The target is a DUF2789 domain-containing protein: MDTTPVDLSHLFEQLGLEGQPNAIAQFMATHKLTSQIHFIEAPFWTQAQKSFLTEALEADAQWTELIEQLDTQLRKP

The starting antibody Fv, numbered sequentially along each chain: VH: QVQLVQSGAEVKKPGASVKVSCKAFGYGSTSRGVHWVRQAPGQGLEWVGWILTSDGYTRYAQKFQGRVTMTRDTSISTAYMELSRLRSDDTAVYYCARLRKLGPDIRISWGQGTMVTVSS VL: DIQMTQSPSSVSASVGDRVTIACQASQYVSNVLNWYQQRPGKAPQLLIYAATNLQSGVPSRFSGSGSGTDFTLTINSLQPEDFATYYCQQRDYFPLTFGGGTKLEIK

Predicted starting complex, target first:
């Protein structure tokens, strides 16, 4: 069985986004969340992205830690 | 391999509240979401709502908004559903369910159900 | 809210028959659709997730198909243990919604 760890690039590709380091950095720079909005409710997710993120957060999937890391990054100034 | 055990049956009068518990046991008890689904006698399944147990984020079906509150106590792996201002048409079996991913596969564990009867 | 319309509401069939149950969404949903089997007095059990994927341990006589608004559960060569009520559920949009159910009875 392949046990290769997933990383933030893999998460971006699962979301249908470019996963290269520069693309990730640009996404984070242009997509910010305030402290009052829940990560799942961010206005920039498509419905398909929202569904994936919801299931991943709920299901104790390999994505959960990466999603939490992304949530933290999107809240940085 | 996750087992969900719910609190026992309740008989309530109209206008009262009920709080149903759902405790998780076994490997994978750290899954982060709990769904609540009800089924009136002889009727179909109806989704009540969902709580993300890691941070308490909730979504409720519109017909329950304002009457249902879902909470959790992560220290005892227990989720709760409280339904207030009960009416006779709230009489149903209330199930909790947890979704868990096992590799490529999806598993859903269900509680045994809690019968809530609302009658004068 | 997305309404899930299930048909037929009941069906009588014999062991060995092929049965098809339809589920139609009131608007487009992706493939995030589950099928459940429920026996009397028991909690539902997952049969199929994401429209077409058999849950582990489910017999291969069960299959799911469809996308968008039209979804189908097919049971080939019915067995005695298949007589139950079947529900579809969309999980793409909150609130999650179930079909009205299809009761499969022995003829």
């Amino acid at each position: 069985m392949d046990t290769t760890p997933v990383d933030l690039s893999h998460l971006f590709e699962q979301l249908g986004l470019e996963g290269q380091p520069n693309a990730i950095a640009q996404f984070m720079a242009t997509h910010k969340l305030t402290s009052q909005i829940h990560f799942i409710e961010a206005p920039f997710w498509t419905q398909a992205q929202k569904s994936f993120l919801t299931e991943a957060l709920e299901a104790d999937a390999q994505w959960t830690e990466l999603i939490e890391q992304l949530d933290t990054q999107l809240r940085k100034p | 391999q996750v087992q969900l055990v719910q609190s026992g049956a309740e008989v309530k009068k109209p206008g009262a509240s009920v709080k149903v518990s759902c405790k998780a046991f076994g490997y994978g008890s750290t899954s982060r979401g709990v769904h609540w689904v009800r089924q009136a006698p002889g009727q179909g399944l109806e989704w009540v709502g969902w709580i993300l147990t890691s941070d308490g984020y909730t979504r409720y079906a519109q017909k329950f908004q304002g009457r249902v509150t879902m909470t959790r106590d992560t220290s005892i792996s227990t989720a709760y559903m409280e339904l207030s201002r009960l009416r006779s048409d709230d009489t149903a079996v209330y199930y909790c369910a947890r979704l868990r991913k096992l590799g490529p596969d999806i598993r859903i564990s269900w509680g045994q159900g809690t019968m809530v009867t609302v009658s004068s | 809210d997305i309404q899930m319309t299930q048909s037929p509401s009941s069906v009588s069939a014999s062991v060995g028959d092929r049965v098809t149950i339809a589920c139609q969404a009131s608007q487009y949903v992706s493939n995030v659709l589950n099928w459940y089997q429920q026996r009397p007095g028991k909690a539902p059990q997952l049969l199929i997730y994401a429209a077409t994927n058999l849950q582990s341990g489910v017999p291969s006589r069960f299959s799911g198909s469809g996308s968008g608004t039209d979804f189908t559960l097919t049971i080939n060569s019915l067995q005695p243990e298949d007589f139950a009520t079947y529900y579809c559920q969309q999980r793409d949009y909150f609130p999650l919604t179930f079909g009205g159910g299809t009761k499969l009875e022995i003829k």

All structures and binding effects here come from computation, and none is an experimental measurement.

## Heavy T30I/Y57L

Heavy T30I/Y57L is predicted to impair binding severely. In the parent, heavy T30 has no stable contact, while heavy Y57 lies against target H38, I40 and E41 and hydrogen-bonds to E41. Leucine cannot make that bond, a plausible cost, but the mutant cannot be placed reliably and the two mutations are not separated.

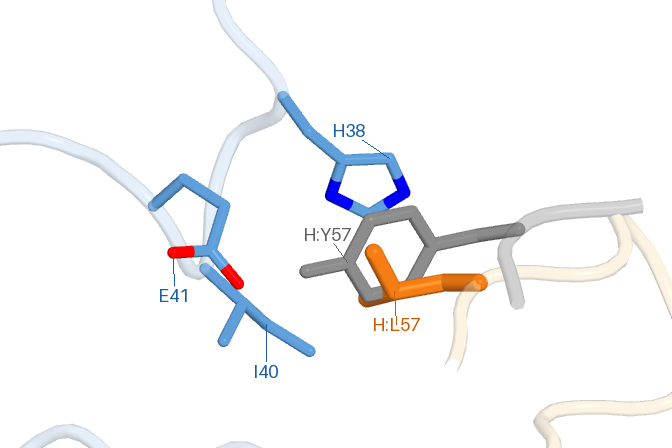
Heavy Y57L near target H38, I40 and E41, with the old side chain gray, the new one orange and target residues blue. These views use one predicted model apiece and draw its polar contacts as dashes; only those that persist from model to model count as bonds in the text.

## Heavy Y57H

Heavy Y57H gives a predicted gain and becomes the parent. Histidine keeps tyrosine's contacts with target H38, I40 and E41, including the hydrogen bond, so a smaller polar ring seems sufficient. Elsewhere, heavy K101 meets target D60 and heavy G33 loses a backbone bond to target E58. The unchanged local contacts do not explain the gain.

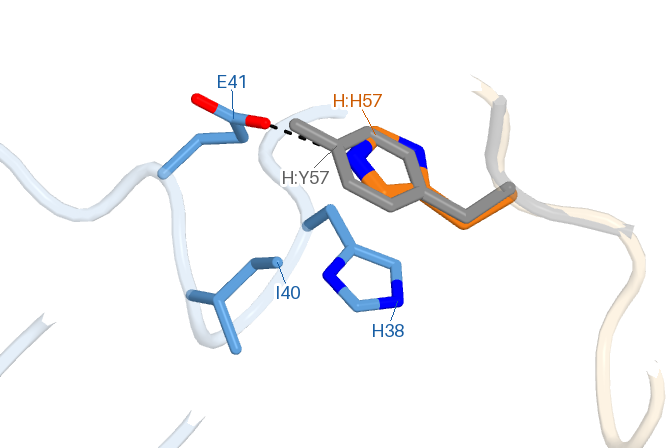
Heavy Y57H beside target H38, I40 and E41.

## Heavy D55Q/light D92T

Heavy D55Q/light D92T is far inferior by the score. The parent's heavy D55 hydrogen-bonds to target H38, and its light D92 side chain to target S51. Both replacements remove a charge and change shape, which could disturb these bonds, but no dependable complex emerges to check.

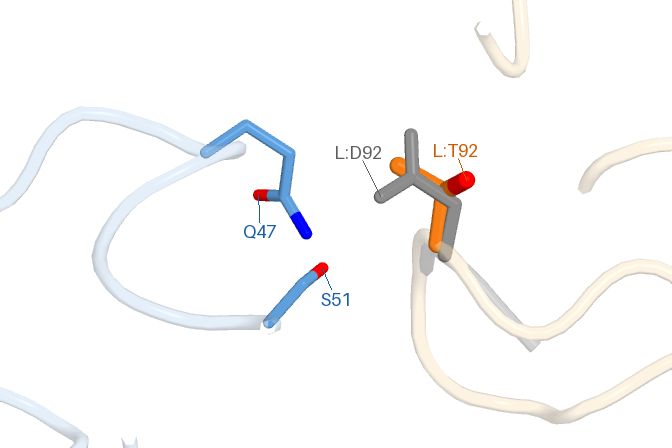
Light D92T overlaid on the parent's pose, with target Q47 and S51.

## Light D92Y

Light D92Y is predicted to improve binding and is carried forward. Tyrosine gives up the hydrogen bonds to target S51 but keeps its backbone bond to target Q47. It also rests against target Q47, A48 and S51 and bonds to the A48 backbone. A broad ring probably covers this helical surface better than a short carboxylate.

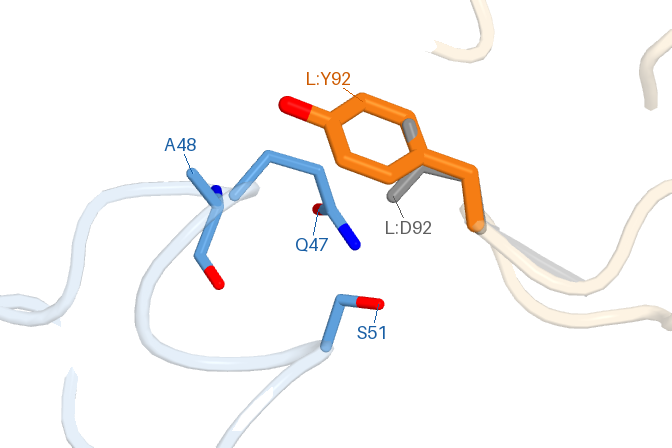
Light D92Y with target Q47, A48 and S51.

## Heavy L52D/R59N

Heavy L52D/R59N brings a large predicted loss. Heavy L52 normally touches target L57, and heavy R59 forms a salt bridge with target E41. Putting a charge beside a leucine and removing an ion pair could each hurt, though the mutant's placement is too uncertain to tell.

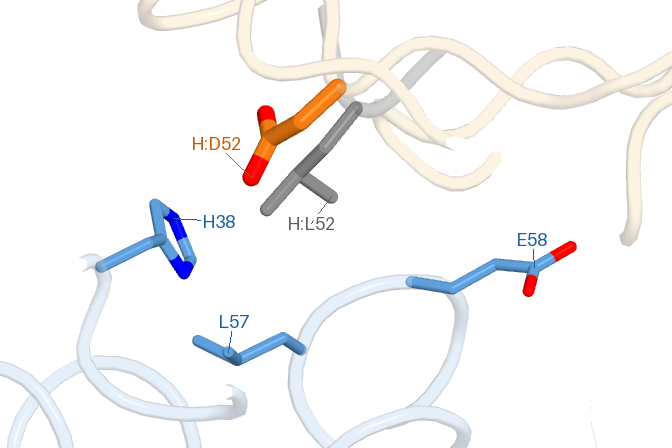
Heavy L52D overlaid on the parent's pose, with target H38, L57 and E58.

## Heavy W50Q/H57F

Heavy W50Q/H57F is predicted to impair binding greatly. Heavy W50 spans target I40, T54 and E58 and hydrogen-bonds to E58. Glutamine lacks that broad surface, and phenylalanine cannot reproduce the heavy H57 bond to target E41. Either could matter, and no reliable binding mode is found.

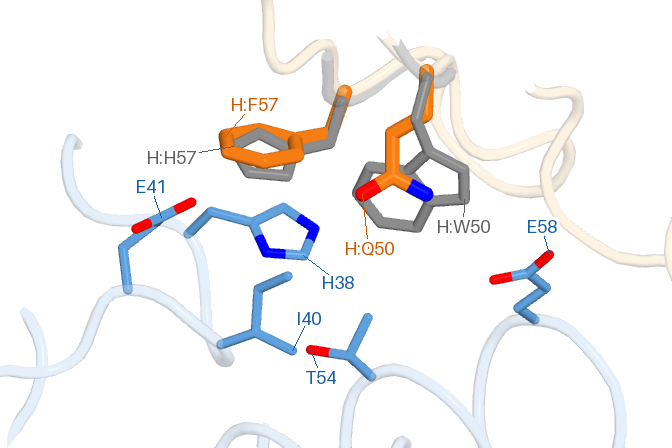
Heavy W50Q/H57F overlaid on the parent's pose, with target H38, I40, E41, T54 and E58.

## Light Y92S

Light Y92S causes a large predicted loss. Serine retains a hydroxyl but lacks the ring that covers target Q47, A48 and S51. The mutant has no trustworthy placement, but a hydroxyl without tyrosine's reach and bulk appears insufficient.

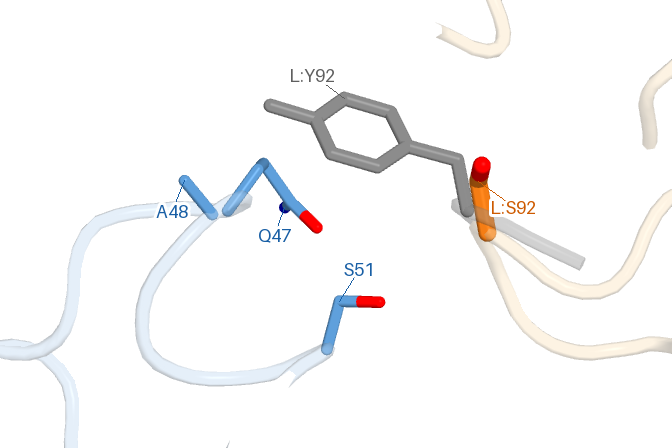
Light Y92S near target Q47, A48 and S51.

## Light S30D/L96Y

Light S30D/L96Y is superior by the score, and both mutations join the parent. Light position 30 has no lasting target contact before or after, while light Y96 just grazes target T54, where leucine made no regular contact. Farther away, heavy T30 gains contact with target A61, heavy R32 bonds to target T64, and heavy L99 leaves target A59. The benefit may be indirect and cannot be assigned to either mutation.

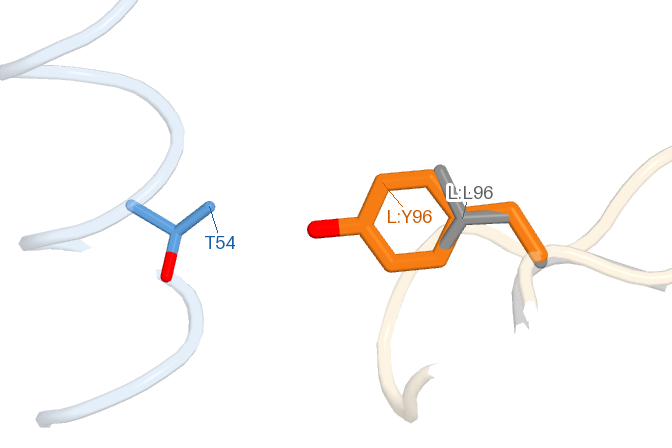
Light L96Y with target T54.

## Heavy K101G

Heavy K101G is inferior by the score. The backbone hydrogen bond to target A59 survives, but the packing and salt bridge with target D60 vanish, suggesting that a long cation suits this acidic loop residue. The new heavy T30 and R32 contacts also disappear.

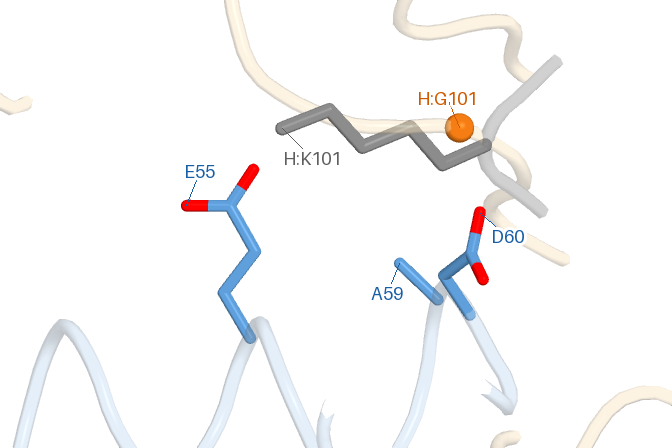
Heavy K101G near target E55, A59 and D60.

## Heavy K101F/light F94T

A large predicted loss follows heavy K101F/light F94T. Heavy F101 touches target M1, E55 and A59 but forfeits the D60 salt bridge and A59 backbone bond. Light T94 loses the ring's contact with target T54. The new packing apparently does not compensate, although each mutation's share is unknown.

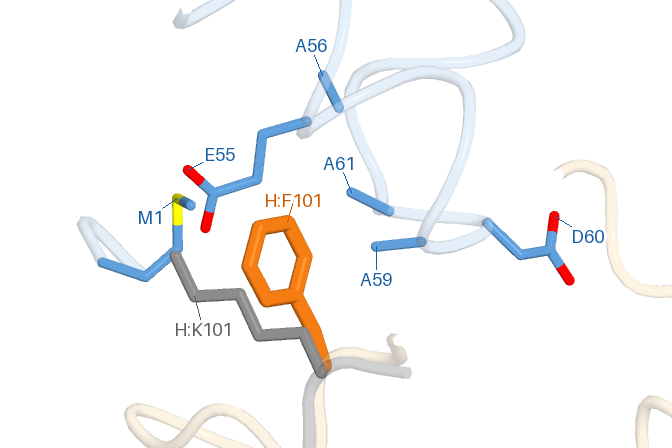
Heavy K101F with target M1, E55, A56, A59, D60 and A61.

## Heavy H57Q

Heavy H57Q is predicted to impair binding sharply. Glutamine still touches target H38 but loses I40 and E41, including the hydrogen bond. Heavy W50 also loses its packing against target E58. Polarity alone seems inadequate, since the rings of histidine and tyrosine both reach all three neighbors.

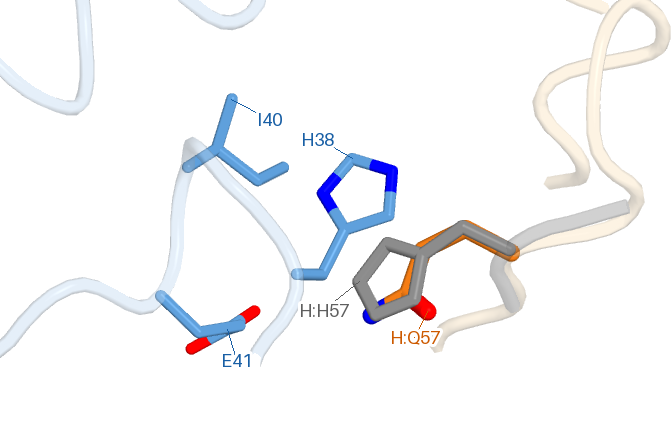
Heavy H57Q beside target H38, I40 and E41.

## Light Y92V

Light Y92V gives a predicted loss. Valine touches only target Q47 and makes neither of tyrosine's hydrogen bonds, so it is probably too short to cover this patch. Heavy L99 and K101 gain contacts, but two salt bridges disappear: heavy R32 to target E68 and light R91 to target E58.

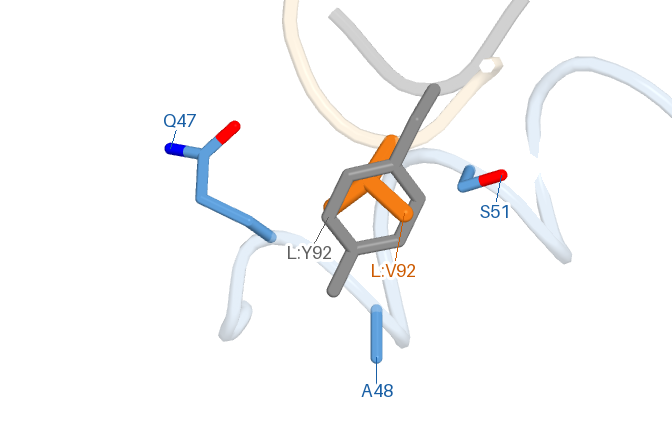
Light Y92V with target Q47, A48 and S51.

## Heavy G33D

Heavy G33D is far inferior by the score. The glycine only brushes target E58, but aspartate would add bulk and a like charge beside it. Crowding or repulsion is a reasonable inference, though the mutant yields no reliable complex.

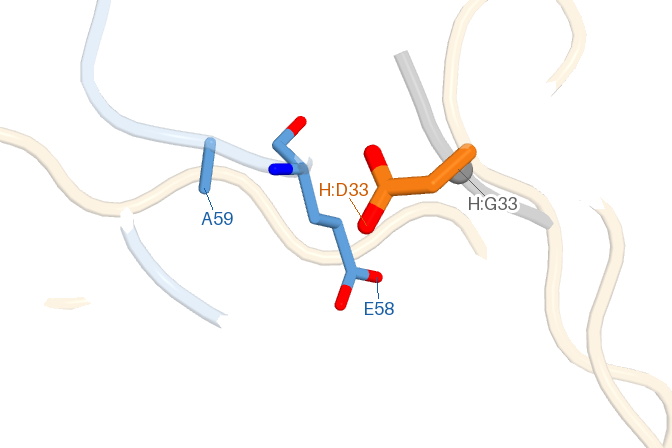
Heavy G33D overlaid on the parent's pose, with target E58 and A59.

## Light Y92D

Light Y92D, a return to the starting residue, is predicted to impair binding. Aspartate keeps the backbone bond to target Q47 and regains a hydrogen bond to target S51, but loses the ring's packing and the bond to target A48. This again suggests that covering the helix matters.

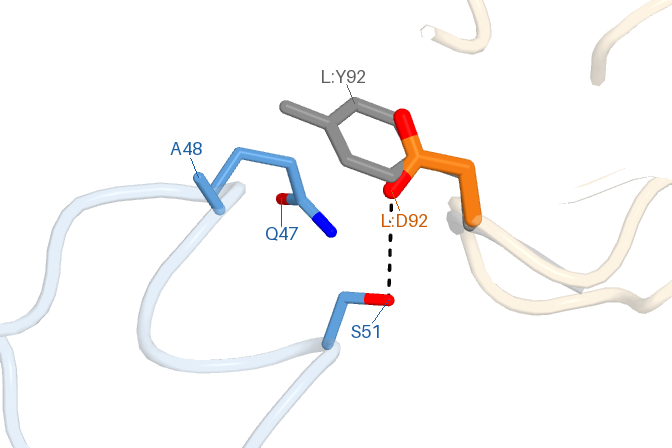
Light Y92D near target Q47, A48 and S51.

## Heavy H35K

Heavy H35K produces a large predicted loss. Histidine both touches and hydrogen-bonds to target E58, and lysine replaces this with a salt bridge. Despite some new contacts elsewhere, heavy K101 loses its bridge to target D60 and heavy R32 its bond to target T64. Fit may count for more than charge here.

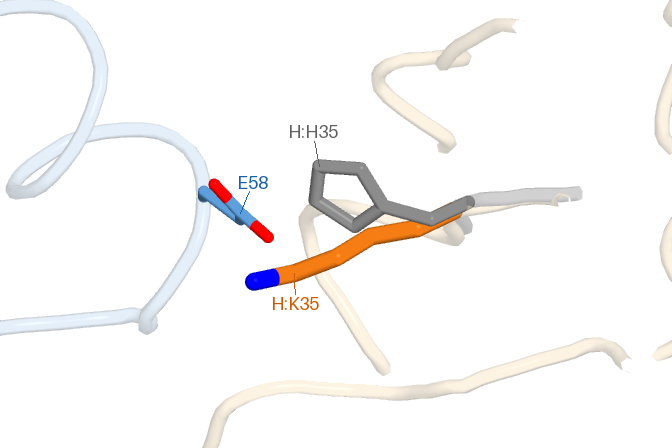
Heavy H35K with target E58.

## Heavy K101R

Heavy K101R leaves predicted binding about the same, so the parent keeps lysine. Arginine preserves the contacts with target A59 and D60 and adds a salt bridge to target E55, while heavy R32 loses its bond to target T64. Either cation seems to serve.

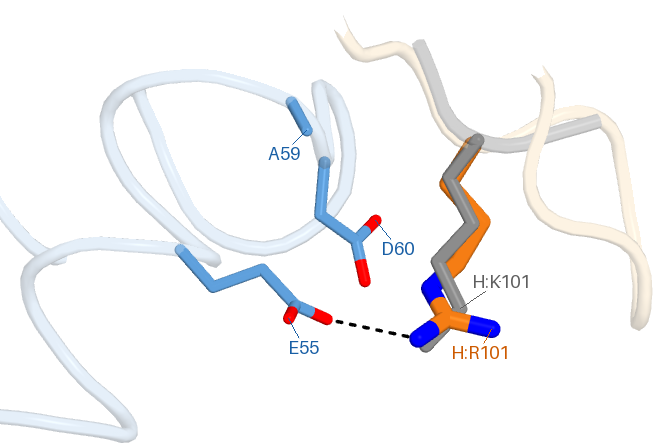
Heavy K101R near target E55, A59 and D60.

## Heavy H57Y/light Y92E

By the score, heavy H57Y/light Y92E is far inferior. Heavy Y57 makes the same contacts as histidine. Light E92 hydrogen-bonds to target Q47 and S51 but packs against only Q47. Both mutations remove a residue favored earlier, so both may contribute.

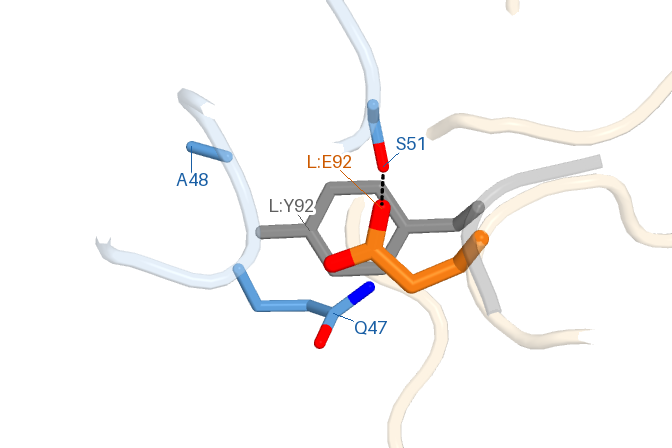
Light Y92E with target Q47, A48 and S51.

## Light Y93M

Light Y93M is roughly neutral by the score and is not kept. Methionine rests against target Q47 as tyrosine does, suggesting that this contact needs no ring. Heavy T30 loses touch with target A61.

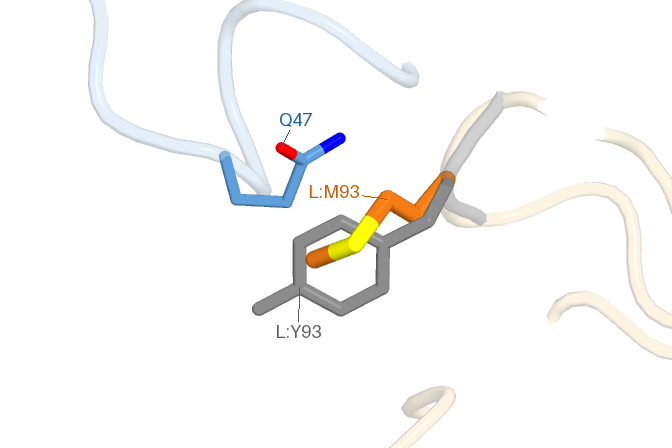
Light Y93M beside target Q47.

## What the predictions favor

The best design carries heavy Y57H and light S30D/D92Y/L96Y, and is far superior to the start by the score: VH: QVQLVQSGAEVKKPGASVKVSCKAFGYGSTSRGVHWVRQAPGQGLEWVGWILTSDGHTRYAQKFQGRVTMTRDTSISTAYMELSRLRSDDTAVYYCARLRKLGPDIRISWGQGTMVTVSS VL: DIQMTQSPSSVSASVGDRVTIACQASQYVDNVLNWYQQRPGKAPQLLIYAATNLQSGVPSRFSGSGSGTDFTLTINSLQPEDFATYYCQQRYYFPYTFGGGTKLEIK

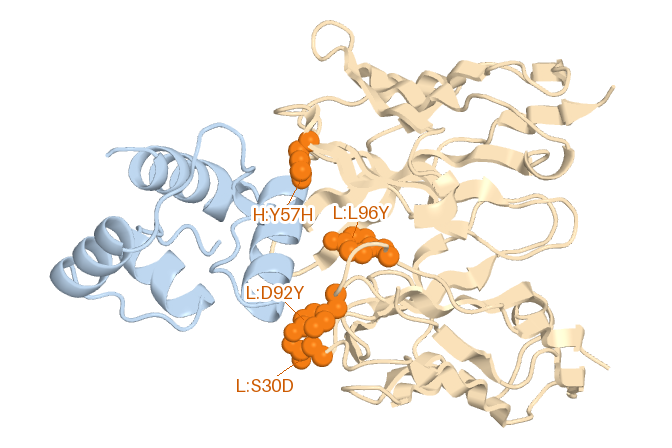
The final complex, with the target pale blue, the binder pale orange and side chains that differ from the start as orange spheres.

The predictions favor a binder that meets this acidic surface with rings and well-placed cations. In the confidently modelled final complex, target E58 is central, surrounded by heavy R32, H35, W50 and L99 and light R91. Around it, heavy R32, R59 and K101 pair with target E68, E41 and D60, respectively.

The preferred side chains are histidine at heavy 35 and 57, lysine or arginine at heavy 101, and tyrosine at light 92, while light 93 accepts tyrosine or methionine. Heavy W50, L52, D55 and R59 and light F94 look worth keeping, as does light S30D/L96Y, though the evidence comes only from paired mutations. The things to avoid are an acid at heavy 33, smaller side chains at light 92, glycine at heavy 101, and flexible polar replacements for the two histidines, even one that adds a salt bridge.